Nanobody variants against a bacterial DUF736 domain-containing protein

The nanobody covers a surface of this bacterial DUF736 domain-containing protein that is built mostly from beta strands and edged by two short loops. The poses and binding outcomes described here all come from structure prediction, and none has been measured.

Target sequence: MANIGTFTAQNNGFTGTVRTLTLNVKARFIPCDKSSEHAPDFRIQTLGGYDIGAAWQKISQAERPYLSVTLDDPSFPATLYARLIEEENGKHQLIWSRSKPSA

Starting nanobody (VHH): DVQLVESGGGLVQPGGSLRLSCAASGFTLSDYIMGWFRQAPGKEREFIGTILGGNGLTWYAVSEKGRFTISRDNSKNTLYLQMNSLRPEDTAVYYCARLAPASNDNGKGYWGQGTLVTVSS

Predicted structure:
């Protein structure tokens, strides 16, 4: 697992940066109108409005809140799977994982 | 000293509503993840939902099906759980908790003593 971003909880979402060897973009988690239980709770856009992903609210087995995150773009060899987890004082880390999350 | 004191429990009829309070002292409630849990007799403790520090985003367990709402009043340093459309299976001791940060050791959260909610006709 690797930290690929730092985000701050702002408004009804999150704002921060996604950084990997090939990515360095500012991004926002923007609340979605949830039309079904399976619809994402957030869409993820770069600051210019380009959609790069989605997020779902989840609770871990340790009963901690997190977001299950997918980032995808035609330039990616595969979808990036990550978790957005809270640290301290509203700061959140985007933790990448090679394995797909369980359903 | 960190203290959490739940109140507002009692006997309520099915279909009724109840608002629980959690008075926090020794810390600023809005700086932490706070949560509500419950435990019915003979069952494991069940997660109800959480509220994030800072912006106050809430997460809920799917099992409560939108009947419960978490809120807080930062001026009173108090967390709330509004429970609507109560059913007998909601009978439990309800706890508020301050959850430990993920970056800290695997220490325990801080928990209140609980408040009993009984839903019965």
């Amino acid at each position: 697992m690797a930290n690929i971003g730092t985000f701050t909880a702002q408004n009804n979402g999150f704002t921060g940066t996604v950084r990997t060897l090939t990515l360095n973009v500012k991004a926002r988690f923007i609340p979605c109108d949830k039309s079904s239980e399976h619809a994402p709770d957030f869409r993820i856009q770069t600051l210019g409005g380009y959609d790069i992903g989605a997020a779902w609210q989840k609770i871990s087995q340790a009963e901690r809140p997190y977001l299950s995150v997918t980032l995808d773009d035609p330039s990616f060899p595969a979808t990036l799977y990550a978790r957005l987890i809270e640290e301290e004082n509203g700061k959140h880390q985007l933790i990448w994982s090679r394995s797909k999350p369980s359903a | 000293d960190v203290q959490l004191v739940e109140s507002g429990g009692g006997l309520v009829q099915p279909g009724g509503s109840l608002r629980l309070s959690c008075a926090a002292s020794g810390f600023t409630l809005s700086d932490y993840i706070m949560g509500w849990f419950r435990q019915a007799p003979g069952k494991e403790r069940e997660f109800i939902g959480t509220i994030l520090g800072g912006n106050g985003l809430t997460w809920y367990a799917v099992s409560e099906k939108g009947r419960f709402t978490i809120s807080r009043d930062n001026s009173k340093n108090t967390l709330y759980l509004q429970m609507n459309s109560l059913r007998p299976e909601d009978t439990a001791v309800y706890y508020c908790a301050r959850l430990a940060p993920a970056s800290n050791d695997n220490g325990k959260g801080y928990w209140g003593q609980g408040t009993l909610v009984t839903v019965s006709s």

Numbering runs sequentially along each chain, with no antibody scheme. Each mutant is made from and compared with the parent, the best design so far. The first parent is the starting nanobody, which cannot be placed reliably on the target.

1. Asparagine goes in place of Leu57 in the binder's CDR2, whose contacts are unknown at this stage. The mutant is predicted to underperform the parent and is dropped. It has no reliable pose either, so contacts cannot explain the decline.

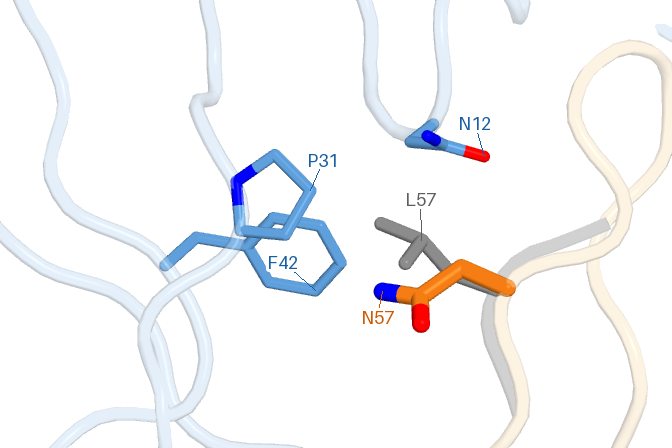
Asparagine (orange) in place of Leu57 (gray), with target Asn12, Pro31 and Phe42 (blue) and the parent overlaid on the mutant's pose. Each close-up shows one of several predicted models, with close polar atoms joined by dashes; the text counts only contacts that most of the models share.

2. Phenylalanine goes in place of Asn55, another CDR2 residue with no assignable partners. The predicted verdict is unfavorable, and Asn55 stays. The pose remains uncertain, leaving the cause open.

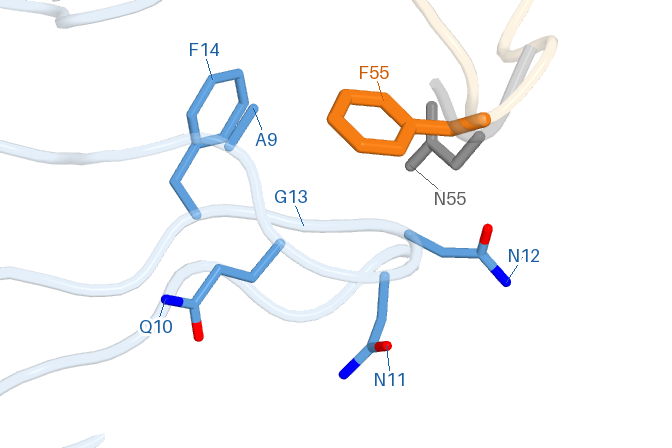
Phenylalanine in place of Asn55, with target Ala9 through Phe14 and the parent overlaid on the mutant's pose.

3. Arginine in place of Asp31 reverses a charge in CDR1, where the parent's contacts are also unknown. The binder is unchanged in predicted binding, so the parent stands. The reversal does not settle the pose.

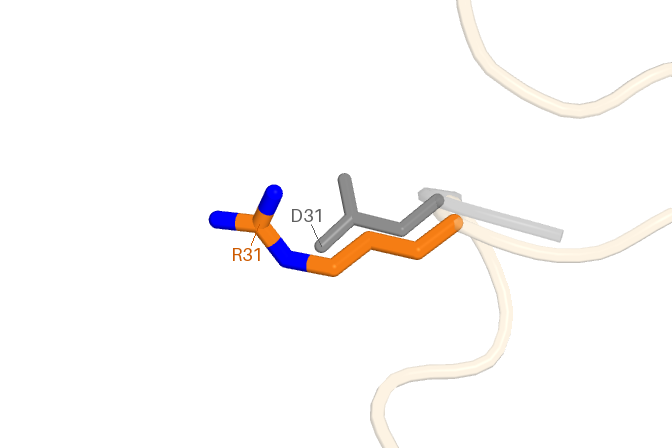
Arginine in place of Asp31, with no target residue near enough to draw.

4. Asparagine in place of the same Asp31 removes the charge while keeping the shape. In silico this looks like a wash, and it is not kept. The asparagine makes no consistent contact with the target.

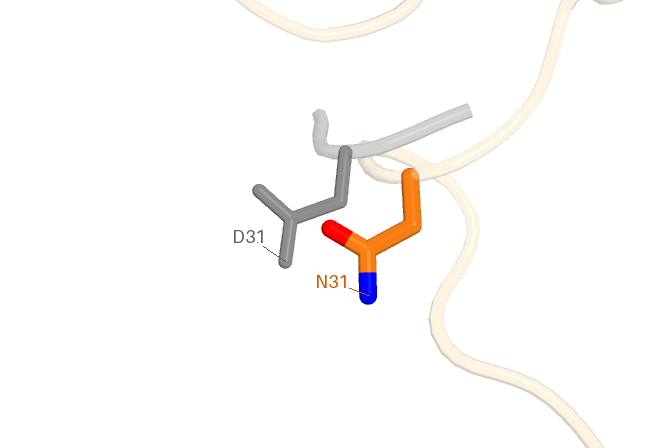
Asparagine in place of Asp31, with no target residue in range.

5. Isoleucine in place of Asp31 makes the position hydrophobic. This binder is expected to bind about as avidly as the parent, which is retained. Isoleucine finds no steady partner, and the indifference to three unlike replacements suggests that position 31 contributes little.

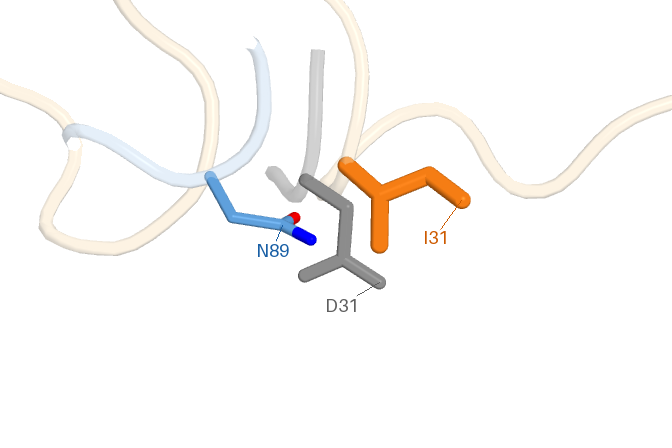
Isoleucine in place of Asp31, with target Asn89.

6. Glutamine goes in place of Leu57, whose partners are still undefined. The binder is expected to bind less tightly, and leucine stays. There is no dependable pose to interpret, though the results for both amides hint that this position prefers a nonpolar side chain.

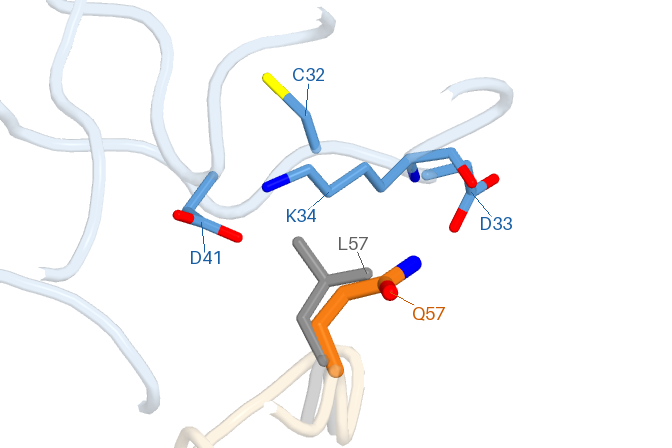
Glutamine in place of Leu57, with target Cys32, Asp33, Lys34 and Asp41 and the parent overlaid on the mutant's pose.

7. Threonine goes in place of Ile33 in CDR1, for which no contacts can be assigned. The mutant is predicted to outperform the parent by a wide margin and becomes the new parent. A clear pose emerges, with Thr33 resting against target Pro65 and hydrogen bonding to target Glu86. Threonine probably suits this spot because it is smaller than isoleucine and offers both a methyl group for the proline ring and a hydroxyl for the carboxylate.

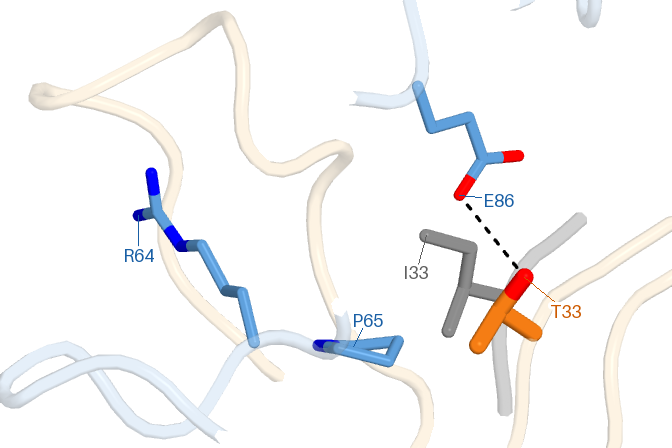
Threonine in place of Ile33, with target Arg64, Pro65 and Glu86.

8. Proline goes in place of Ala102, a CDR3 residue that touches target Ile85. The computed verdict is unfavorable, and alanine stays. Proline contacts target Arg64 as well as Ile85, but binder Pro101 loses its contacts with Arg64 and Glu86, and binder Thr33 leaves target Pro65. The rigid ring may distort the loop at its neighbors' expense.

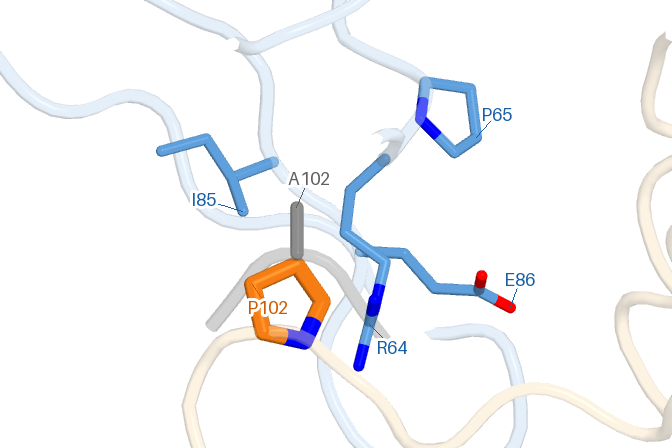
Proline in place of Ala102, with target Arg64, Pro65, Ile85 and Glu86.

9. Threonine goes in place of Ala100 in CDR3, which only grazes target Arg64. Predicted binding is essentially unchanged, and the parent stands. Thr100 hydrogen bonds to Arg64 through backbone and side chain, while binder Pro101 and Asn104 lose their backbone bonds to it. The new bonds seem merely to replace the old.

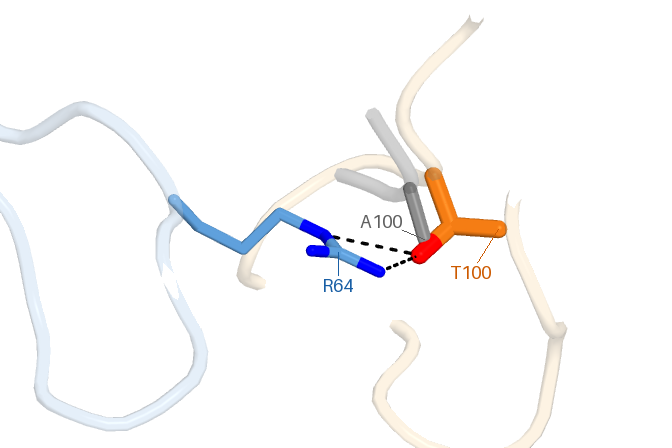
Threonine in place of Ala100, with target Arg64.

10. Phenylalanine goes in place of Leu57, which in this parent lies against target Asn12, Phe14 and Phe42. In silico this looks like a large downgrade, and it is discarded. The ring touches target Ala9, Asn12, Gly13 and Phe14 but misses Phe42, while binder Leu52 loses Phe14 and Thr33 loses target Pro65. Taken with the amide mutants, this suggests a site that needs leucine's size and shape as well as its hydrophobicity.

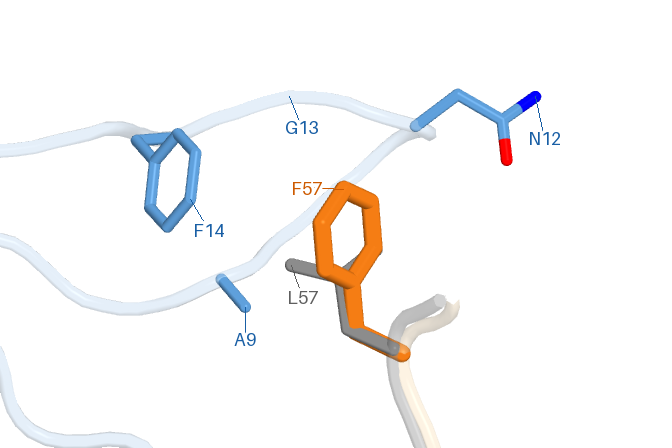
Phenylalanine in place of Leu57, with target Ala9, Asn12, Gly13 and Phe14.

11. Arginine goes in place of Ser103 in CDR3, whose backbone and hydroxyl both hydrogen bond to the backbone of target Glu86. The mutant is expected to bind less avidly than the parent and is dropped. Arginine forms a salt bridge with target Glu87, but the bonds to Glu86 disappear, as does the one from binder Asn104 to target Glu88. The charge pair probably cannot repay the lost backbone pairing.

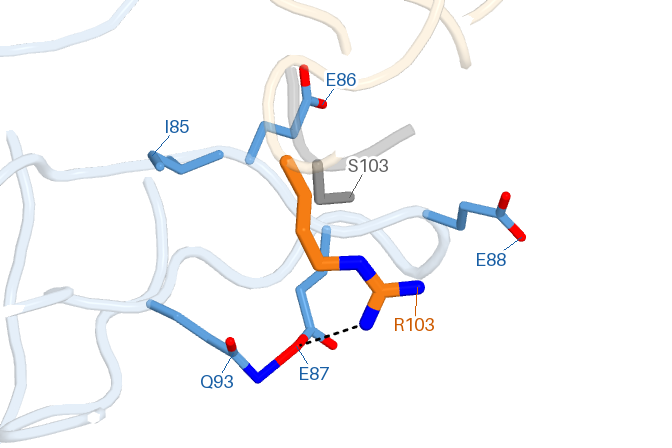
Arginine in place of Ser103, with target Ile85 through Glu88 and Gln93.

12. Glutamate goes in place of Thr50, a CDR2 residue that sits against target Pro65. The binder is expected to bind less tightly, so threonine stays. Glu50 keeps that contact and forms a salt bridge with target Arg64. Although some packing is gained elsewhere, binder Phe37 and Arg45 lose target Glu63, and Thr33 loses Pro65. Accommodating the longer, charged side chain may shift the interface at a net cost.

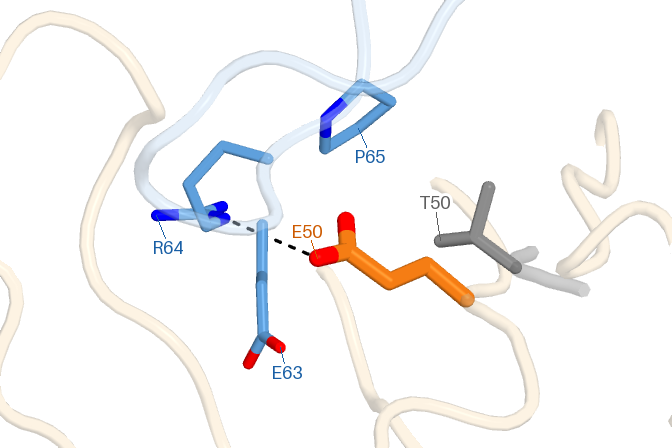
Glutamate in place of Thr50, with target Glu63, Arg64 and Pro65.

13. Aspartate goes in place of Gly109, a CDR3 residue with no consistent target contact. The binder is improved in predicted binding and becomes the parent. Asp109 forms a salt bridge with target Arg64, and binder Phe47, Trp59 and Leu99 gain packing against target Glu63, Ile59 and Arg64, respectively. Pairing the arginine from a previously idle position apparently outweighs losing the salt bridge from binder Arg45 to Glu63 and the backbone bonds from binder Pro101 and Asn104 to Arg64.

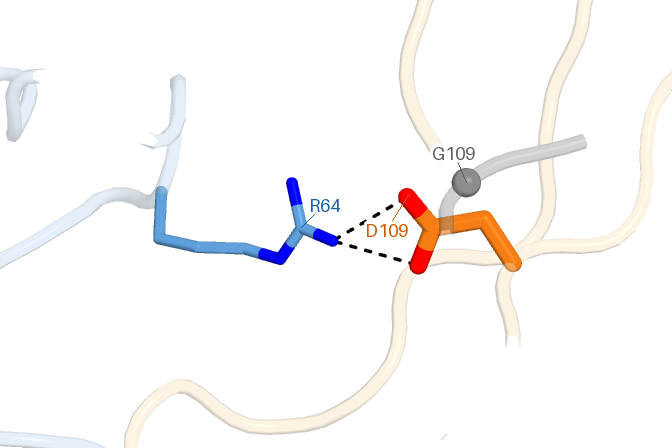
Aspartate in place of Gly109, with target Arg64.

14. Aspartate goes in place of Leu99 in CDR3, which now leans on target Arg64. The predicted verdict is unfavorable, and leucine stays. Asp99 forms a salt bridge with Arg64 but lies close to target Glu86, and binder Pro101 loses its packing on Glu86 and Glu87. Repulsion between the acids is a likely cause, particularly as the parent already gives Arg64 a partner.

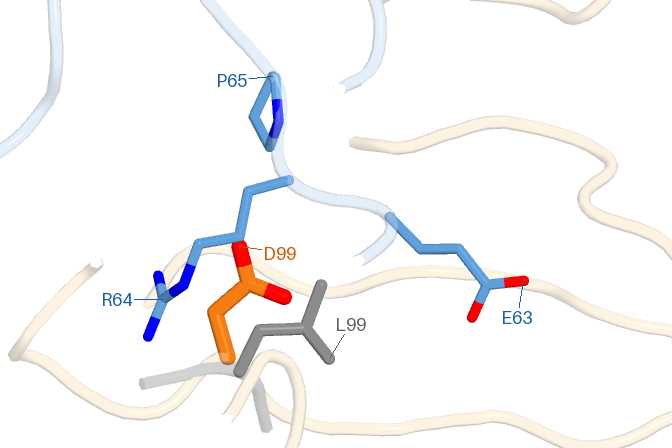
Aspartate in place of Leu99, with target Glu63, Arg64 and Pro65.

15. Alanine goes in place of Pro101 in CDR3, which lies along target Glu86, Glu87 and Glu88. In silico it looks like a wash, and proline is retained. Alanine still touches Glu86 and Glu87, so the ring itself appears dispensable.

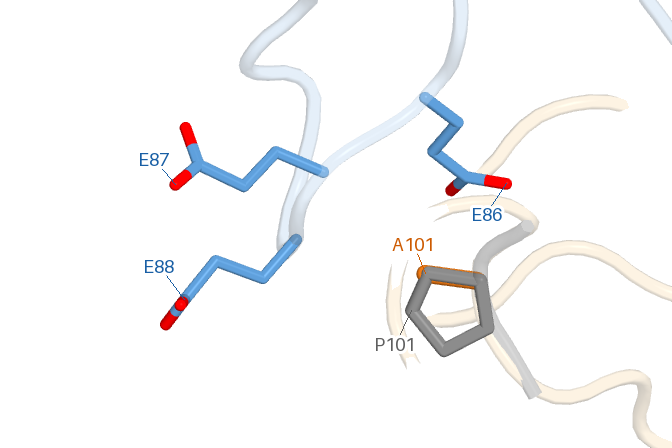
Alanine in place of Pro101, with target Glu86, Glu87 and Glu88.

16. Isoleucine goes in place of Ser103, the residue hydrogen bonded to the backbone of target Glu86. The mutant is expected to bind about as avidly as the parent and is not carried forward. Isoleucine keeps the backbone pairing and trades the hydroxyl's bond for packing along target Ile85, Glu86 and Glu87. Set beside the arginine mutant, this suggests that the side chain can vary provided the pairing survives.

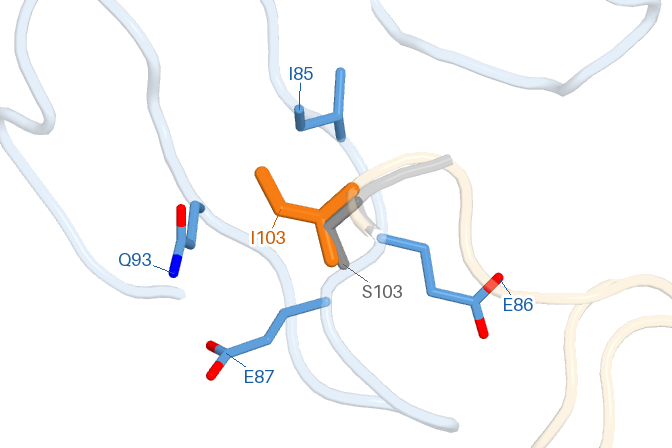
Isoleucine in place of Ser103, with target Ile85, Glu86, Glu87 and Gln93.

17. Phenylalanine goes in place of Gly54 in CDR2, which has no lasting contact with the target. The binder is expected to bind more tightly and becomes the parent. The ring settles on the target loop at Asn89 and Gly90, and binder Asn55 gains contact with target Gln10. The benefit probably comes from covering more surface, since a target glycine leaves the backbone open to a flat ring.

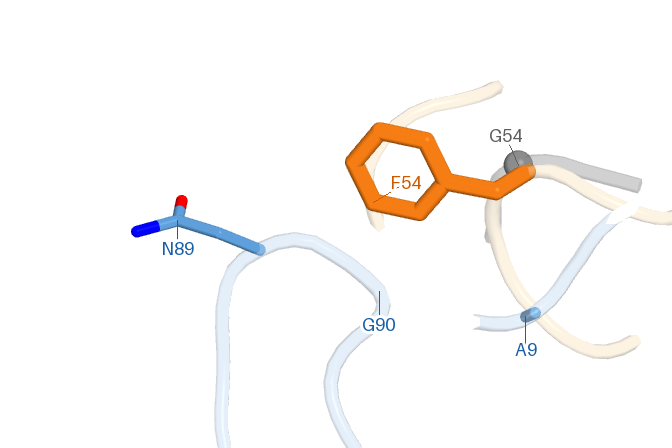
Phenylalanine in place of Gly54, with target Ala9, Asn89 and Gly90.

18. Serine goes in place of Pro101, which in this parent rests on target Glu86 and Glu87. The mutant is predicted to underperform the parent and is dropped. Serine touches Glu87 and hydrogen bonds to its backbone, but binder Ser103 loses its bonds to Glu86. Because alanine is tolerated here in an earlier parent, the likelier cause is the hydroxyl drawing the loop out of register, rather than loss of the ring.

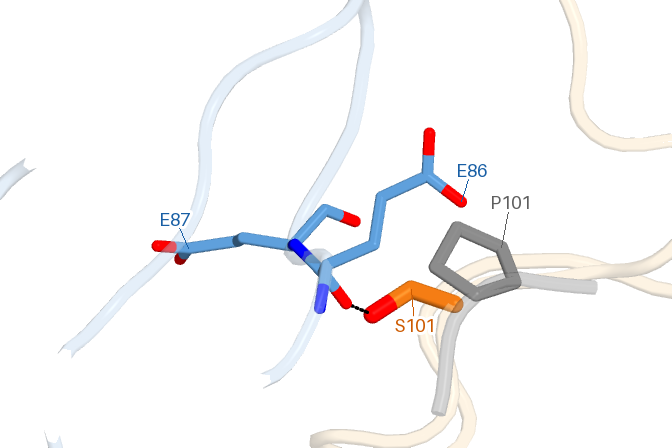
Serine in place of Pro101, with target Glu86 and Glu87.

The best design overall is mutant 17, with threonine in place of Ile33, phenylalanine in place of Gly54 and aspartate in place of Gly109. It is predicted to bind far better than the starting nanobody, and its interface is modelled with confidence.

Final sequence: DVQLVESGGGLVQPGGSLRLSCAASGFTLSDYTMGWFRQAPGKEREFIGTILGFNGLTWYAVSEKGRFTISRDNSKNTLYLQMNSLRPEDTAVYYCARLAPASNDNGKDYWGQGTLVTVSS

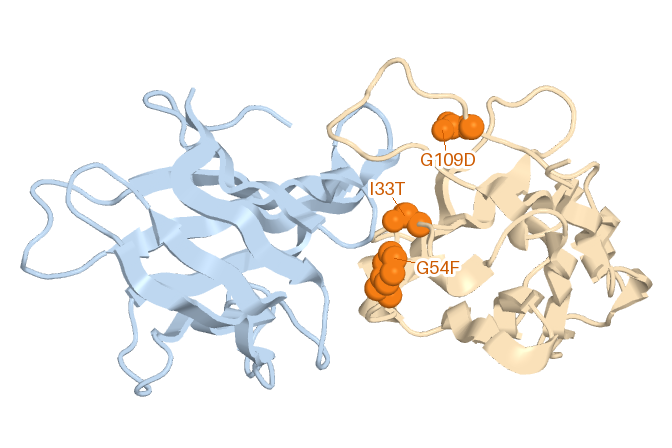
The final complex, with the target in pale blue, the binder in pale orange and the side chains of Thr33, Phe54 and Asp109 as orange spheres.

The predictions favor a binder that surrounds target Glu63, Arg64 and Pro65 while pairing with the backbone of target Glu86. On the binder, this calls for a small hydroxyl-bearing side chain at 33, threonine at 50, leucine at 99 and an acid at 109 to meet Arg64. Position 101 suits proline or alanine, and 103 suits serine or isoleucine, both of which preserve the pairing. In CDR2, the predictions favor leucine at 57 against target Phe14 and Phe42, and an aromatic ring at 54 over target Asn89 and Gly90. Binder Trp59 lies across target Gln57 to Ile59 and Pro65 to Leu67, and framework Phe37, Arg45 and Phe47 meet target Glu63, though no mutant tests these positions.

The substitutions to avoid, on these predictions, are amides or phenylalanine at 57, serine at 101, proline at 102 and, judged without a reliable pose, phenylalanine at 55. Glutamate at 50, aspartate at 99 and arginine at 103 each make a salt bridge yet lower predicted binding, so a new charge pair has to be weighed against the contacts it displaces.